Designing a minibinder for the 2'-5' RNA ligase of Kriegella

How can a small protein hold a surface that mixes oily and aromatic side chains with charged ones? This site on a Kriegella 2'-5' RNA ligase, built from helices and a neighbouring loop and strand, poses that problem: a binder must cover the greasy parts without leaving polar groups unpartnered. Every structure and outcome here comes from computer prediction, not from an assay.

The target: MLFEFDSDINEYLVVVSPSETITNNVSFFKKLYHERFGRAHYINSKAHISLCHFDLLSSRESALKQEFDMYLNQLKGFEIGVSGFHGFQKNGLVYLKTEKEEIIRVQRLLTTVLRQRFHISKQIAQVLREPHITIARSNNDKQYTNSWNYFKDITYEHKFDVDRITVLRRKRTAATQKSSYKLAFEVVLGQC

The 63-residue starting binder, and first running best: SKKEKLKEKLKGYDFSEEDKKNLDSFLESKPNFKGNPEVYEDIAKVVEKMSKEDVKNFLKLLQ

This is the structural model for those sequences.
């Protein structure tokens, strides 16, 4: 069992953080969800777009930063749009959809680095693979249906500049003992 | 209307003139809640639970 001593392994979540404006708007949408429908998954989390999710030995974090800096410095920053509420019934997800092409390009680069430089070919599965910002994940089908009906007709359009990615970490533990993610480092994209 | 009741309730807060302008802009242009007018009641409840400082900061950050 590779994980008998979890203190040596961190769980990493690599994200794009939206602008302060969008982050505050999403926080407000999460408060609306909570007011109307009660507790749900991700109701208190900070807005983000997940890029990749993997385990790595804590001793390899400095090397991870070096490789990510090297490869991502060659990518130019880009603008992406956030457009509209969507629902994913299978997993009870209410979310904001984002433009995907540039995000997928970054995801592919990160995945290539992880595979080629760190021999990580298996990532922790994501609930929804398309780029998105989660509002909340319902606890049951009734909560999903009611919350989706609440948000589906609200319009929301915004844009922001992606000039960096954020690497979050937490100690890998049993599911019932998981701590919150904390900042490990940021990686700045190259200038145009 | 529920939107107008929300506006009246929020105008009772001791906001600066800039904050009042930001609030009006938010309610008229971003985000558009027209498709579900019951949202305005929930907005009122959420704002009532926020401190005046938090409401002020929220409204300024929406600009």
């Amino acid at each position: 069992m590779l994980f008998e001593f979890d203190s040596d392994i961190n769980e990493y979540l690599v994200v794009v953080s939206p602008s302060e404006t969008i982050t505050n708007n999403v926080s407000f949408f999460k408060k609306l969800y909570h007011e109307r429908f009660g507790r749900a998954h991700y109701i208190n989390s900070k807005a983000h777009i997940s890029l990749c999710h993997f385990d790595l030995l804590s001793s390899r974090e400095s090397a991870l930063k070096q490789e990510f800096d090297m490869y991502l410095n060659q990518l130019k920053g880009f603008e992406i749009g956030v457009s509209g509420f969507h629902g994913f019934q299978k997993n009870g997800l209410v979310y904001l959809k984002t433009e995907k092409e540039e995000i997928i390009r970054v995801q592919r680069l990160l995945t290539t680095v992880l595979r080629q430089r760190f021999h990580i070919s298996k990532q922790i599965a994501q609930v929804l693979r398309e780029p998105h910002i989660t509002i909340a994940r319902s606890n049951n089908d009734k909560q999903y249906t009611n919350s989706w009906n609440y948000f589906k007709d609200i319009t929301y359009e915004h844009k922001f500049d992606v000039d960096r990615i954020t690497v979050l970490r937490r100690k890998r533990t049993a599911a019932t003992q998981k701590s919150s993610y904390k900042l490990a480092f940021e990686v700045v994209l190259g200038q145009c | 209307s529920k939107k107008e009741k929300l506006k009246e309730k929020l105008k009772g807060y001791d906001f600066s003139e800039e904050d009042k302008k930001n609030l009006d802009s938010f309610l008229e242009s971003k985000p558009n809640f027209k498709g579900n007018p019951e949202v305005y009641e929930d907005i009122a409840k959420v704002v009532e639970k926020m401190s005046k400082e938090d409401v002020k900061n929220f409204l300024k950050l929406l600009q």

Mutations are always in the binder, and each design is made from the running best.

1. Binder Ile43 rests on the target's Phe28 and Leu32, and Lys49 forms a salt bridge with its Glu35. Would mutating isoleucine 43 to phenylalanine and lysine 49 to serine give a better binder? No, a worse one is predicted. No reliable complex emerges. Crowding by the ring or loss of the charge pair could be responsible.

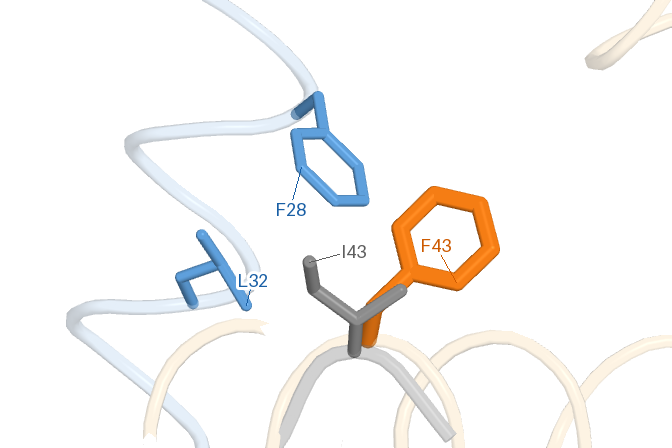
Isoleucine 43 to phenylalanine beside Phe28 and Leu32, with the old side chain gray, the new one orange and target residues blue. Dashes in these pictures mark polar contacts in a single prediction; the text goes by what most predictions agree on, which may be fewer bonds.

2. Binder Phe33 lies against target Phe29 and Ile154, and Val46 against target Phe28, Lys31, Leu32 and Glu35. Does mutating phenylalanine 33 to leucine and valine 46 to leucine strengthen or weaken the complex? It strengthens it, by prediction, and both are kept. Leu33 only grazes Ile154, while Leu46 meets Lys31 and Glu35. Binder Val39 shifts from target Ile154 to Leu32, and binder Phe58 reaches Lys31. Repacking may explain the gain, but neither mutation can be credited alone.

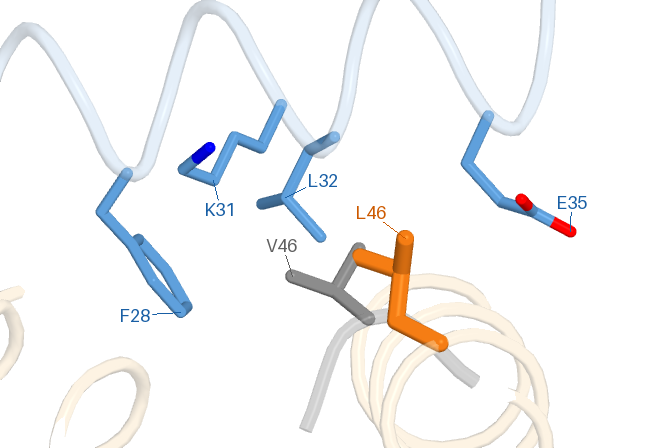
Valine 46 to leucine, with target Phe28, Lys31, Leu32 and Glu35.

3. Binder Asn36 hydrogen-bonds to the backbone of target Tyr150 and touches Ile154. Is the asparagine 36 to leucine variant stronger or weaker than the running best? Far weaker, the prediction says. Its placement is uncertain. Leucine's side chain cannot make that hydrogen bond, which probably matters in this arrangement of the loop.

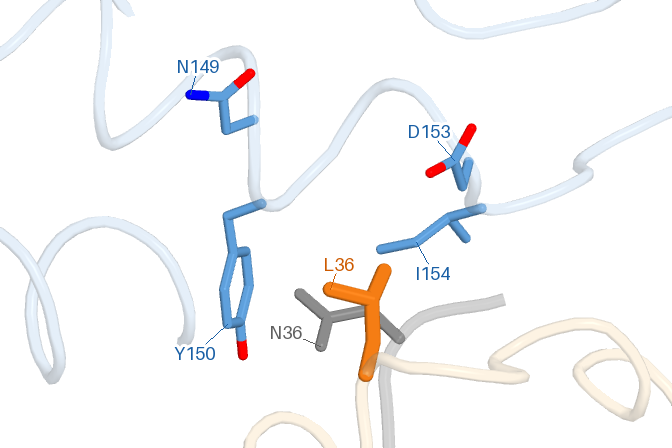
Asparagine 36 to leucine, with target Asn149, Tyr150, Asp153 and Ile154.

4. Binder Asp42 forms a salt bridge with target Arg36 and a hydrogen bond with Tyr150, while Lys45 leans on target Glu35. If the binder carried aspartate 42 to isoleucine and lysine 45 to histidine, would binding get stronger? No, it is expected to weaken greatly. No dependable pose is found. Isoleucine can make neither polar bond, a likely cost, though the histidine may contribute.

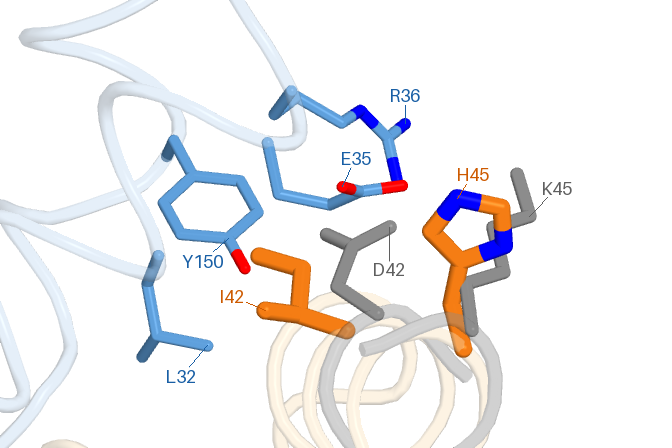
Aspartate 42 to isoleucine and lysine 45 to histidine, with target Leu32, Glu35, Arg36 and Tyr150.

5. Gly35, in the binder's loop, just brushes target Asp153. Does the glycine 35 to leucine variant bind more tightly or more loosely? Much more tightly in the model, and it becomes the running best. Leu35 itself hardly touches target Ile154. However, binder Asn32 gains packing and backbone hydrogen bonds with target Glu157, while Asn36 lets go of Tyr150 and Ile154. Replacing flexible glycine probably favors a loop shape that pairs with the target's strand.

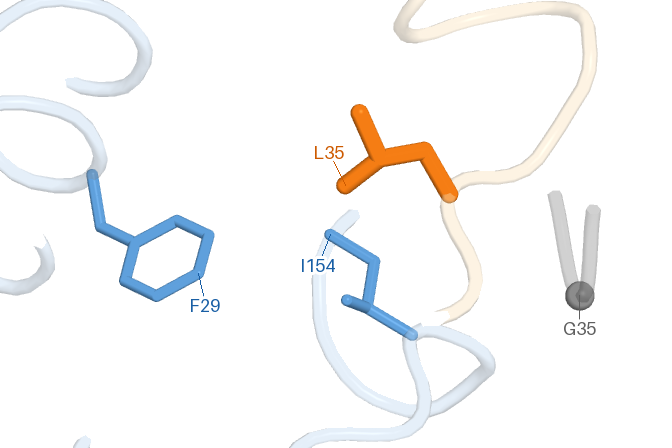
Glycine 35 to leucine, with target Phe29 and Ile154.

6. Binder Phe58 covers target Phe28 and Lys31. Leu61 touches both, plus Asn24 and Ser27, and its backbone hydrogen-bonds to target Asn25. Is phenylalanine 58 to alanine with leucine 61 to phenylalanine an improvement or a regression? A large predicted regression. The binder finds no convincing position. Alanine may leave a gap that a ring one turn away cannot fill, or that ring may itself fit poorly.

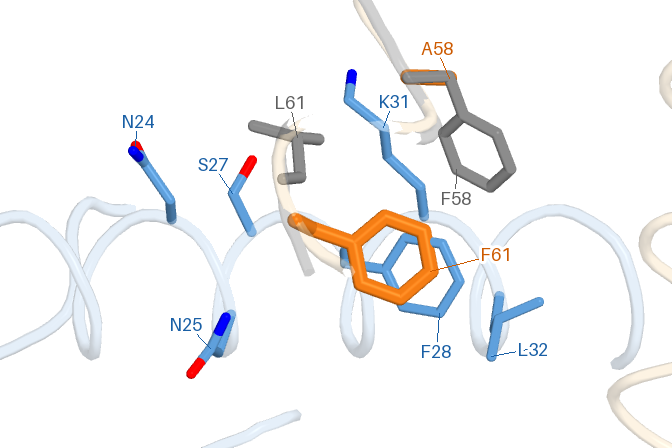
Phenylalanine 58 to alanine and leucine 61 to phenylalanine, with target Asn24, Asn25, Ser27, Phe28, Lys31 and Leu32.

7. Binder Glu38 packs against target Arg36 and Tyr150 and pairs with the arginine's charge. Would glutamate 38 to aspartate make a better binder? No, a much worse one is computed. Asp38 scarcely reaches either residue. The charge is unchanged, but a side chain one carbon shorter apparently cannot deliver it.

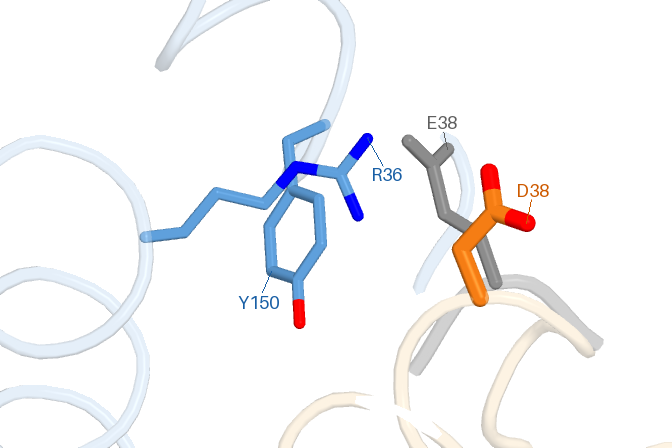
Glutamate 38 to aspartate, with target Arg36 and Tyr150.

8. Binder Asp42 still bonds to target Arg36 and Tyr150. Does aspartate 42 to serine strengthen or weaken the complex? It is predicted to weaken it sharply. No trustworthy pose remains. Serine is polar but, like isoleucine, uncharged, which suggests that this spot needs the carboxylate.

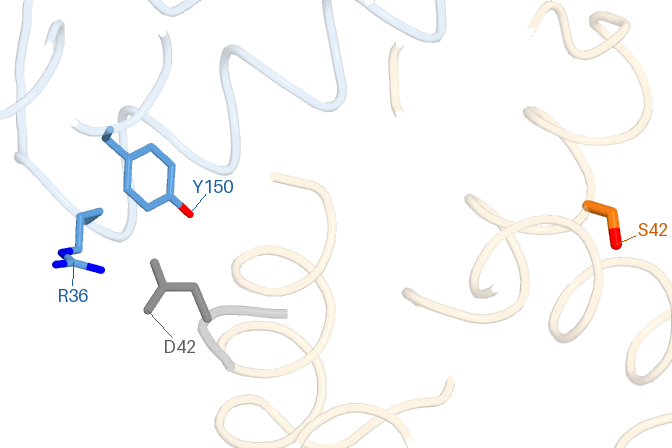
Aspartate 42 to serine, with target Arg36 and Tyr150.

9. Binder Leu35 skims target Ile154, and Glu38 engages target Arg36 and Tyr150. Is the variant with leucine 35 to alanine and glutamate 38 to threonine stronger or weaker? Far weaker, as modelled. Its contacts cannot be read with confidence. Threonine, like aspartate, lacks glutamate's reach, and alanine may also change the loop's shape.

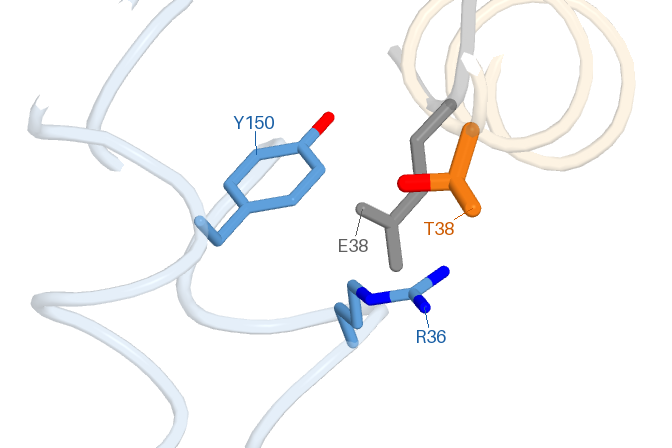
Glutamate 38 to threonine, with target Arg36 and Tyr150.

10. Binder Lys34 touches target Thr155 and pairs backbones with it, while Lys49 bridges to target Glu35. With lysine 34 to glutamate and lysine 49 to glutamate, would binding get stronger? No, it is expected to fall steeply. The model settles on no clear complex. Glu49 would plausibly repel Glu35, although the two charge reversals cannot be separated.

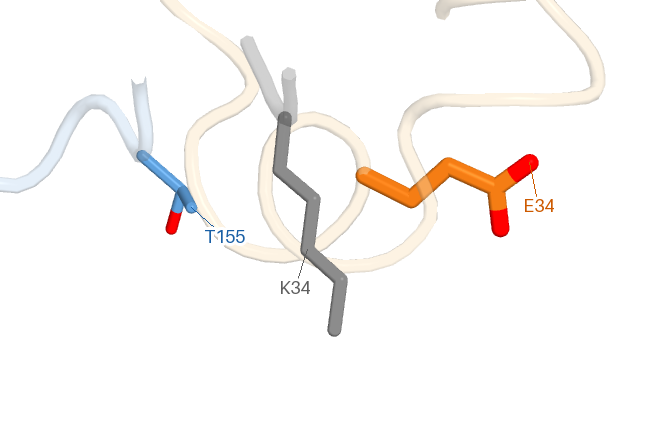
Lysine 34 to glutamate, with target Thr155.

11. Binder Leu33 makes only glancing contact with target Phe29, Thr155 and Tyr156. Does the leucine 33 to phenylalanine variant bind more tightly or more loosely? More tightly, by prediction, and this return to the original residue is carried forward. Phe33 packs against target Asn25, Phe29 and Tyr156, and binder Val39 gains target Phe28. The broad ring seems to fill an aromatic corner that leucine only skirts.

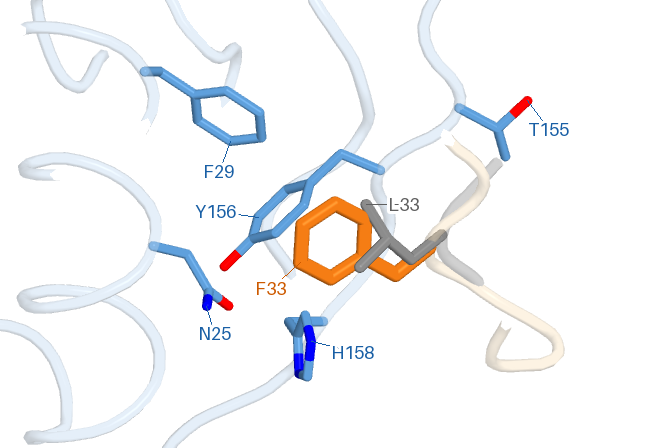
Leucine 33 to phenylalanine, with target Asn25, Phe29, Thr155, Tyr156 and His158.

12. Asn57, in the binder's last helix, has no lasting contact with the target. Is asparagine 57 to lysine an improvement or a regression? A large regression is predicted. Lys57 makes no steady contact either, and binder Val39 loses target Phe28. The contacts do little to explain so large a drop.

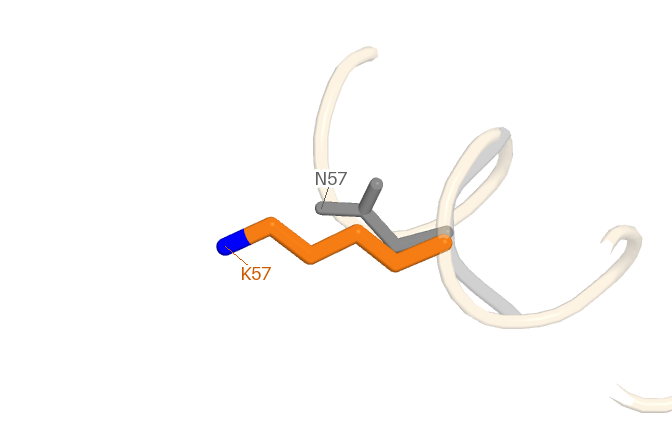
Asparagine 57 to lysine, with no target residue close enough to draw.

13. Binder Leu61 nestles among target Asn24, Ser27, Phe28 and Lys31, its backbone bonded to Asn25. Would leucine 61 to tryptophan give a better binder? No, a far worse one is expected. Trp61 keeps only Lys31, and binder Phe58 and Val39 lose packing, despite new bonds elsewhere to target His158 and Arg36. The double ring is probably too bulky to sit where leucine does.

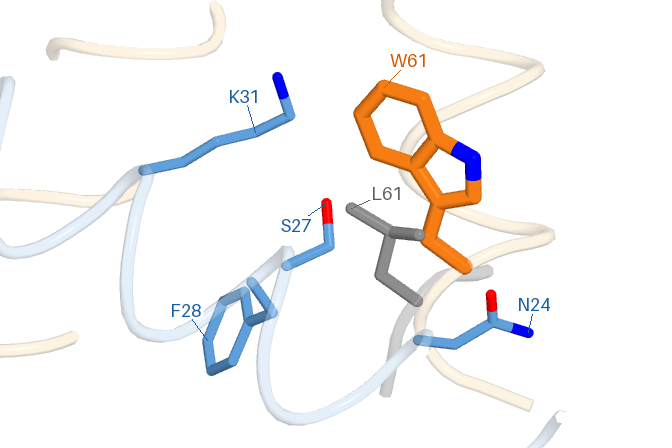
Leucine 61 to tryptophan, with target Asn24, Ser27, Phe28 and Lys31.

14. At the same spot beside target Phe28, does leucine 61 to valine strengthen or weaken the complex? It weakens it greatly in the prediction. No credible pose results. Valine is shorter and less suited to a helix. Since larger residues also fare badly, the position appears to need leucine's shape as well as its oiliness.

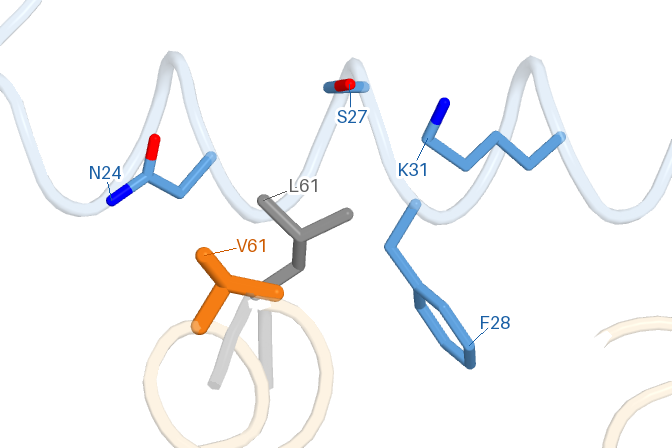
Leucine 61 to valine, with target Asn24, Ser27, Phe28 and Lys31.

15. Binder Leu62 also rests on target Phe28. Is the leucine 62 to valine variant stronger or weaker? Much weaker, as computed. Val62 still touches Phe28, but binder Val39 no longer does, and a salt bridge gained between binder Glu38 and target Arg36 does not compensate. The smaller side chain may loosen the cluster around Phe28.

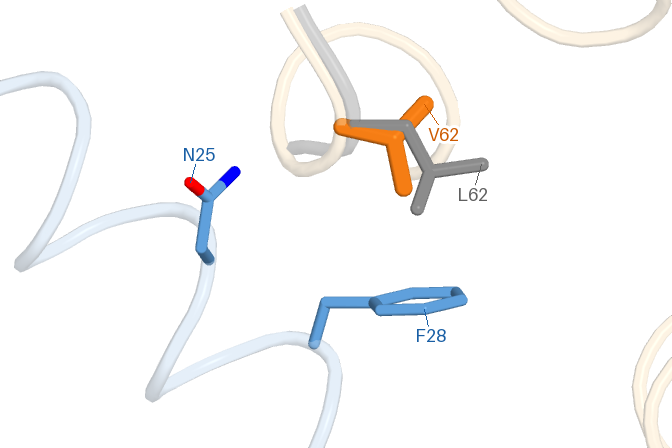
Leucine 62 to valine, with target Asn25 and Phe28.

16. Binder Lys52, in the last helix, makes no steady target contact. If the binder carried lysine 52 to glutamate, would binding get stronger? No, a large loss is predicted. Glu52 also stays clear, while target Phe28 trades binder Val39 for Phe33. The charge reversal may act indirectly, but the contacts leave the cause unclear.

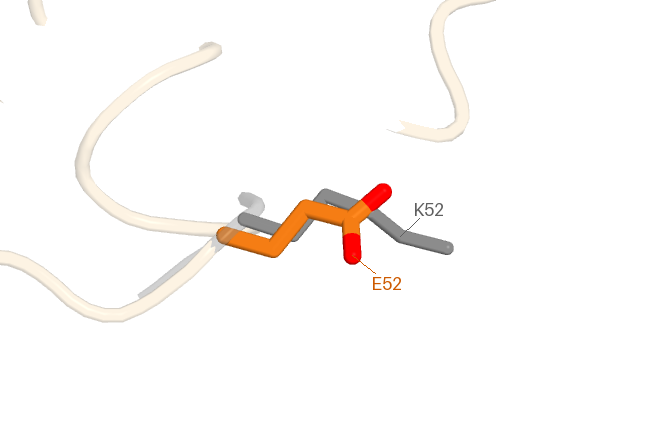
Lysine 52 to glutamate, with no target residue close enough to draw.

17. Neither Lys30 in the binder's loop nor Leu59 in its last helix steadily touches the target. With lysine 30 to leucine and leucine 59 to isoleucine, does it bind more tightly or more loosely? Far more loosely, in the model. Neither new residue makes lasting contact. Binder Asn32 loses target Glu157, Phe33 moves from target Tyr156 to Ile154, and Asn36 regains Tyr150. The loop seems to slip back toward its earlier arrangement, through either mutation or both.

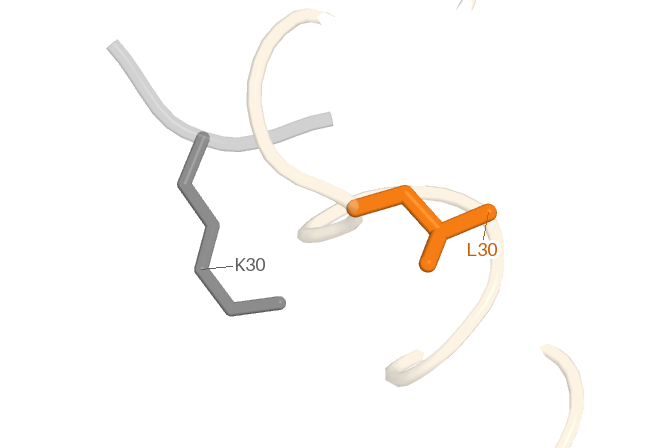
Lysine 30 to leucine, with no target residue close enough to draw.

18. Binder Asp42 keeps its bonds to target Arg36 and Tyr150. Now that Phe33 is restored, is aspartate 42 to serine an improvement or a regression? Again a large predicted regression. The complex is left undefined, so better aromatic packing apparently cannot replace the charge pair.

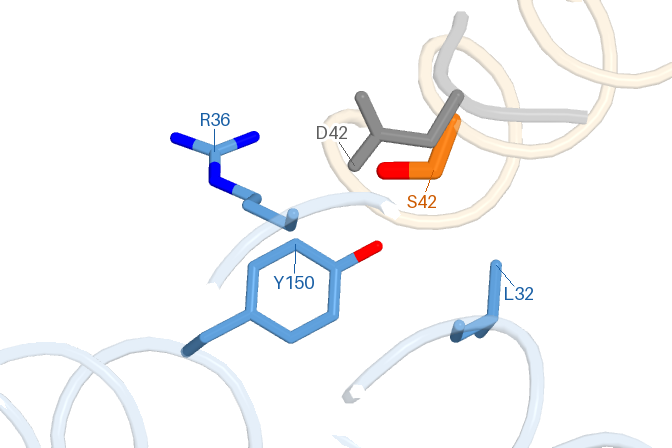
Aspartate 42 to serine, with target Leu32, Arg36 and Tyr150.

The best design overall is design 11, which carries glycine 35 to leucine and valine 46 to leucine. It is predicted to bind far better than the start, with a confidently modelled interface.

Its sequence: SKKEKLKEKLKGYDFSEEDKKNLDSFLESKPNFKLNPEVYEDIAKLVEKMSKEDVKNFLKLLQ

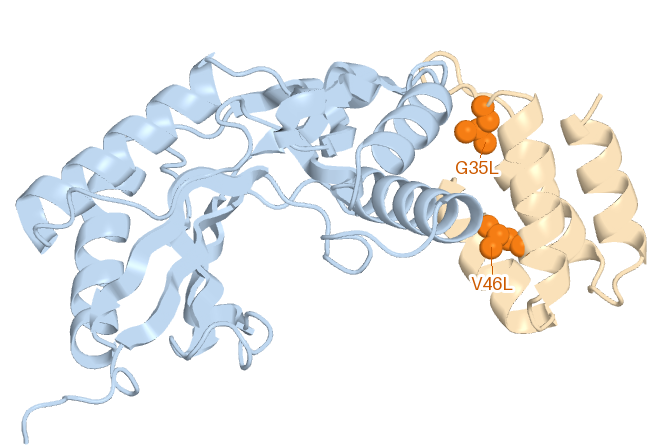
The final complex, with the target pale blue, the binder pale orange and side chains that differ from the start as orange spheres.

What does this target want from a binder? The predictions favor a hydrophobic cluster around target Phe28, made of binder Val39, Ile43, Phe58, Leu61 and Leu62, and an aromatic ring at binder position 33 against target Phe29 and Tyr156. They favor binder Asp42 facing target Arg36 and Tyr150, with glutamate rather than aspartate at 38, although Glu38 is not a steady contact in the final model. Binder Leu46 and Lys49 meet target Glu35, but neither is tested alone. In the loop, leucine is preferred to glycine at 35, apparently helping the backbones of binder Asn32 and Lys34 pair with target Glu157 and Thr155.

The predictions argue against removing the charge at binder position 42, resizing Leu61, shortening Leu62 or assuming that residues away from the interface are free to change.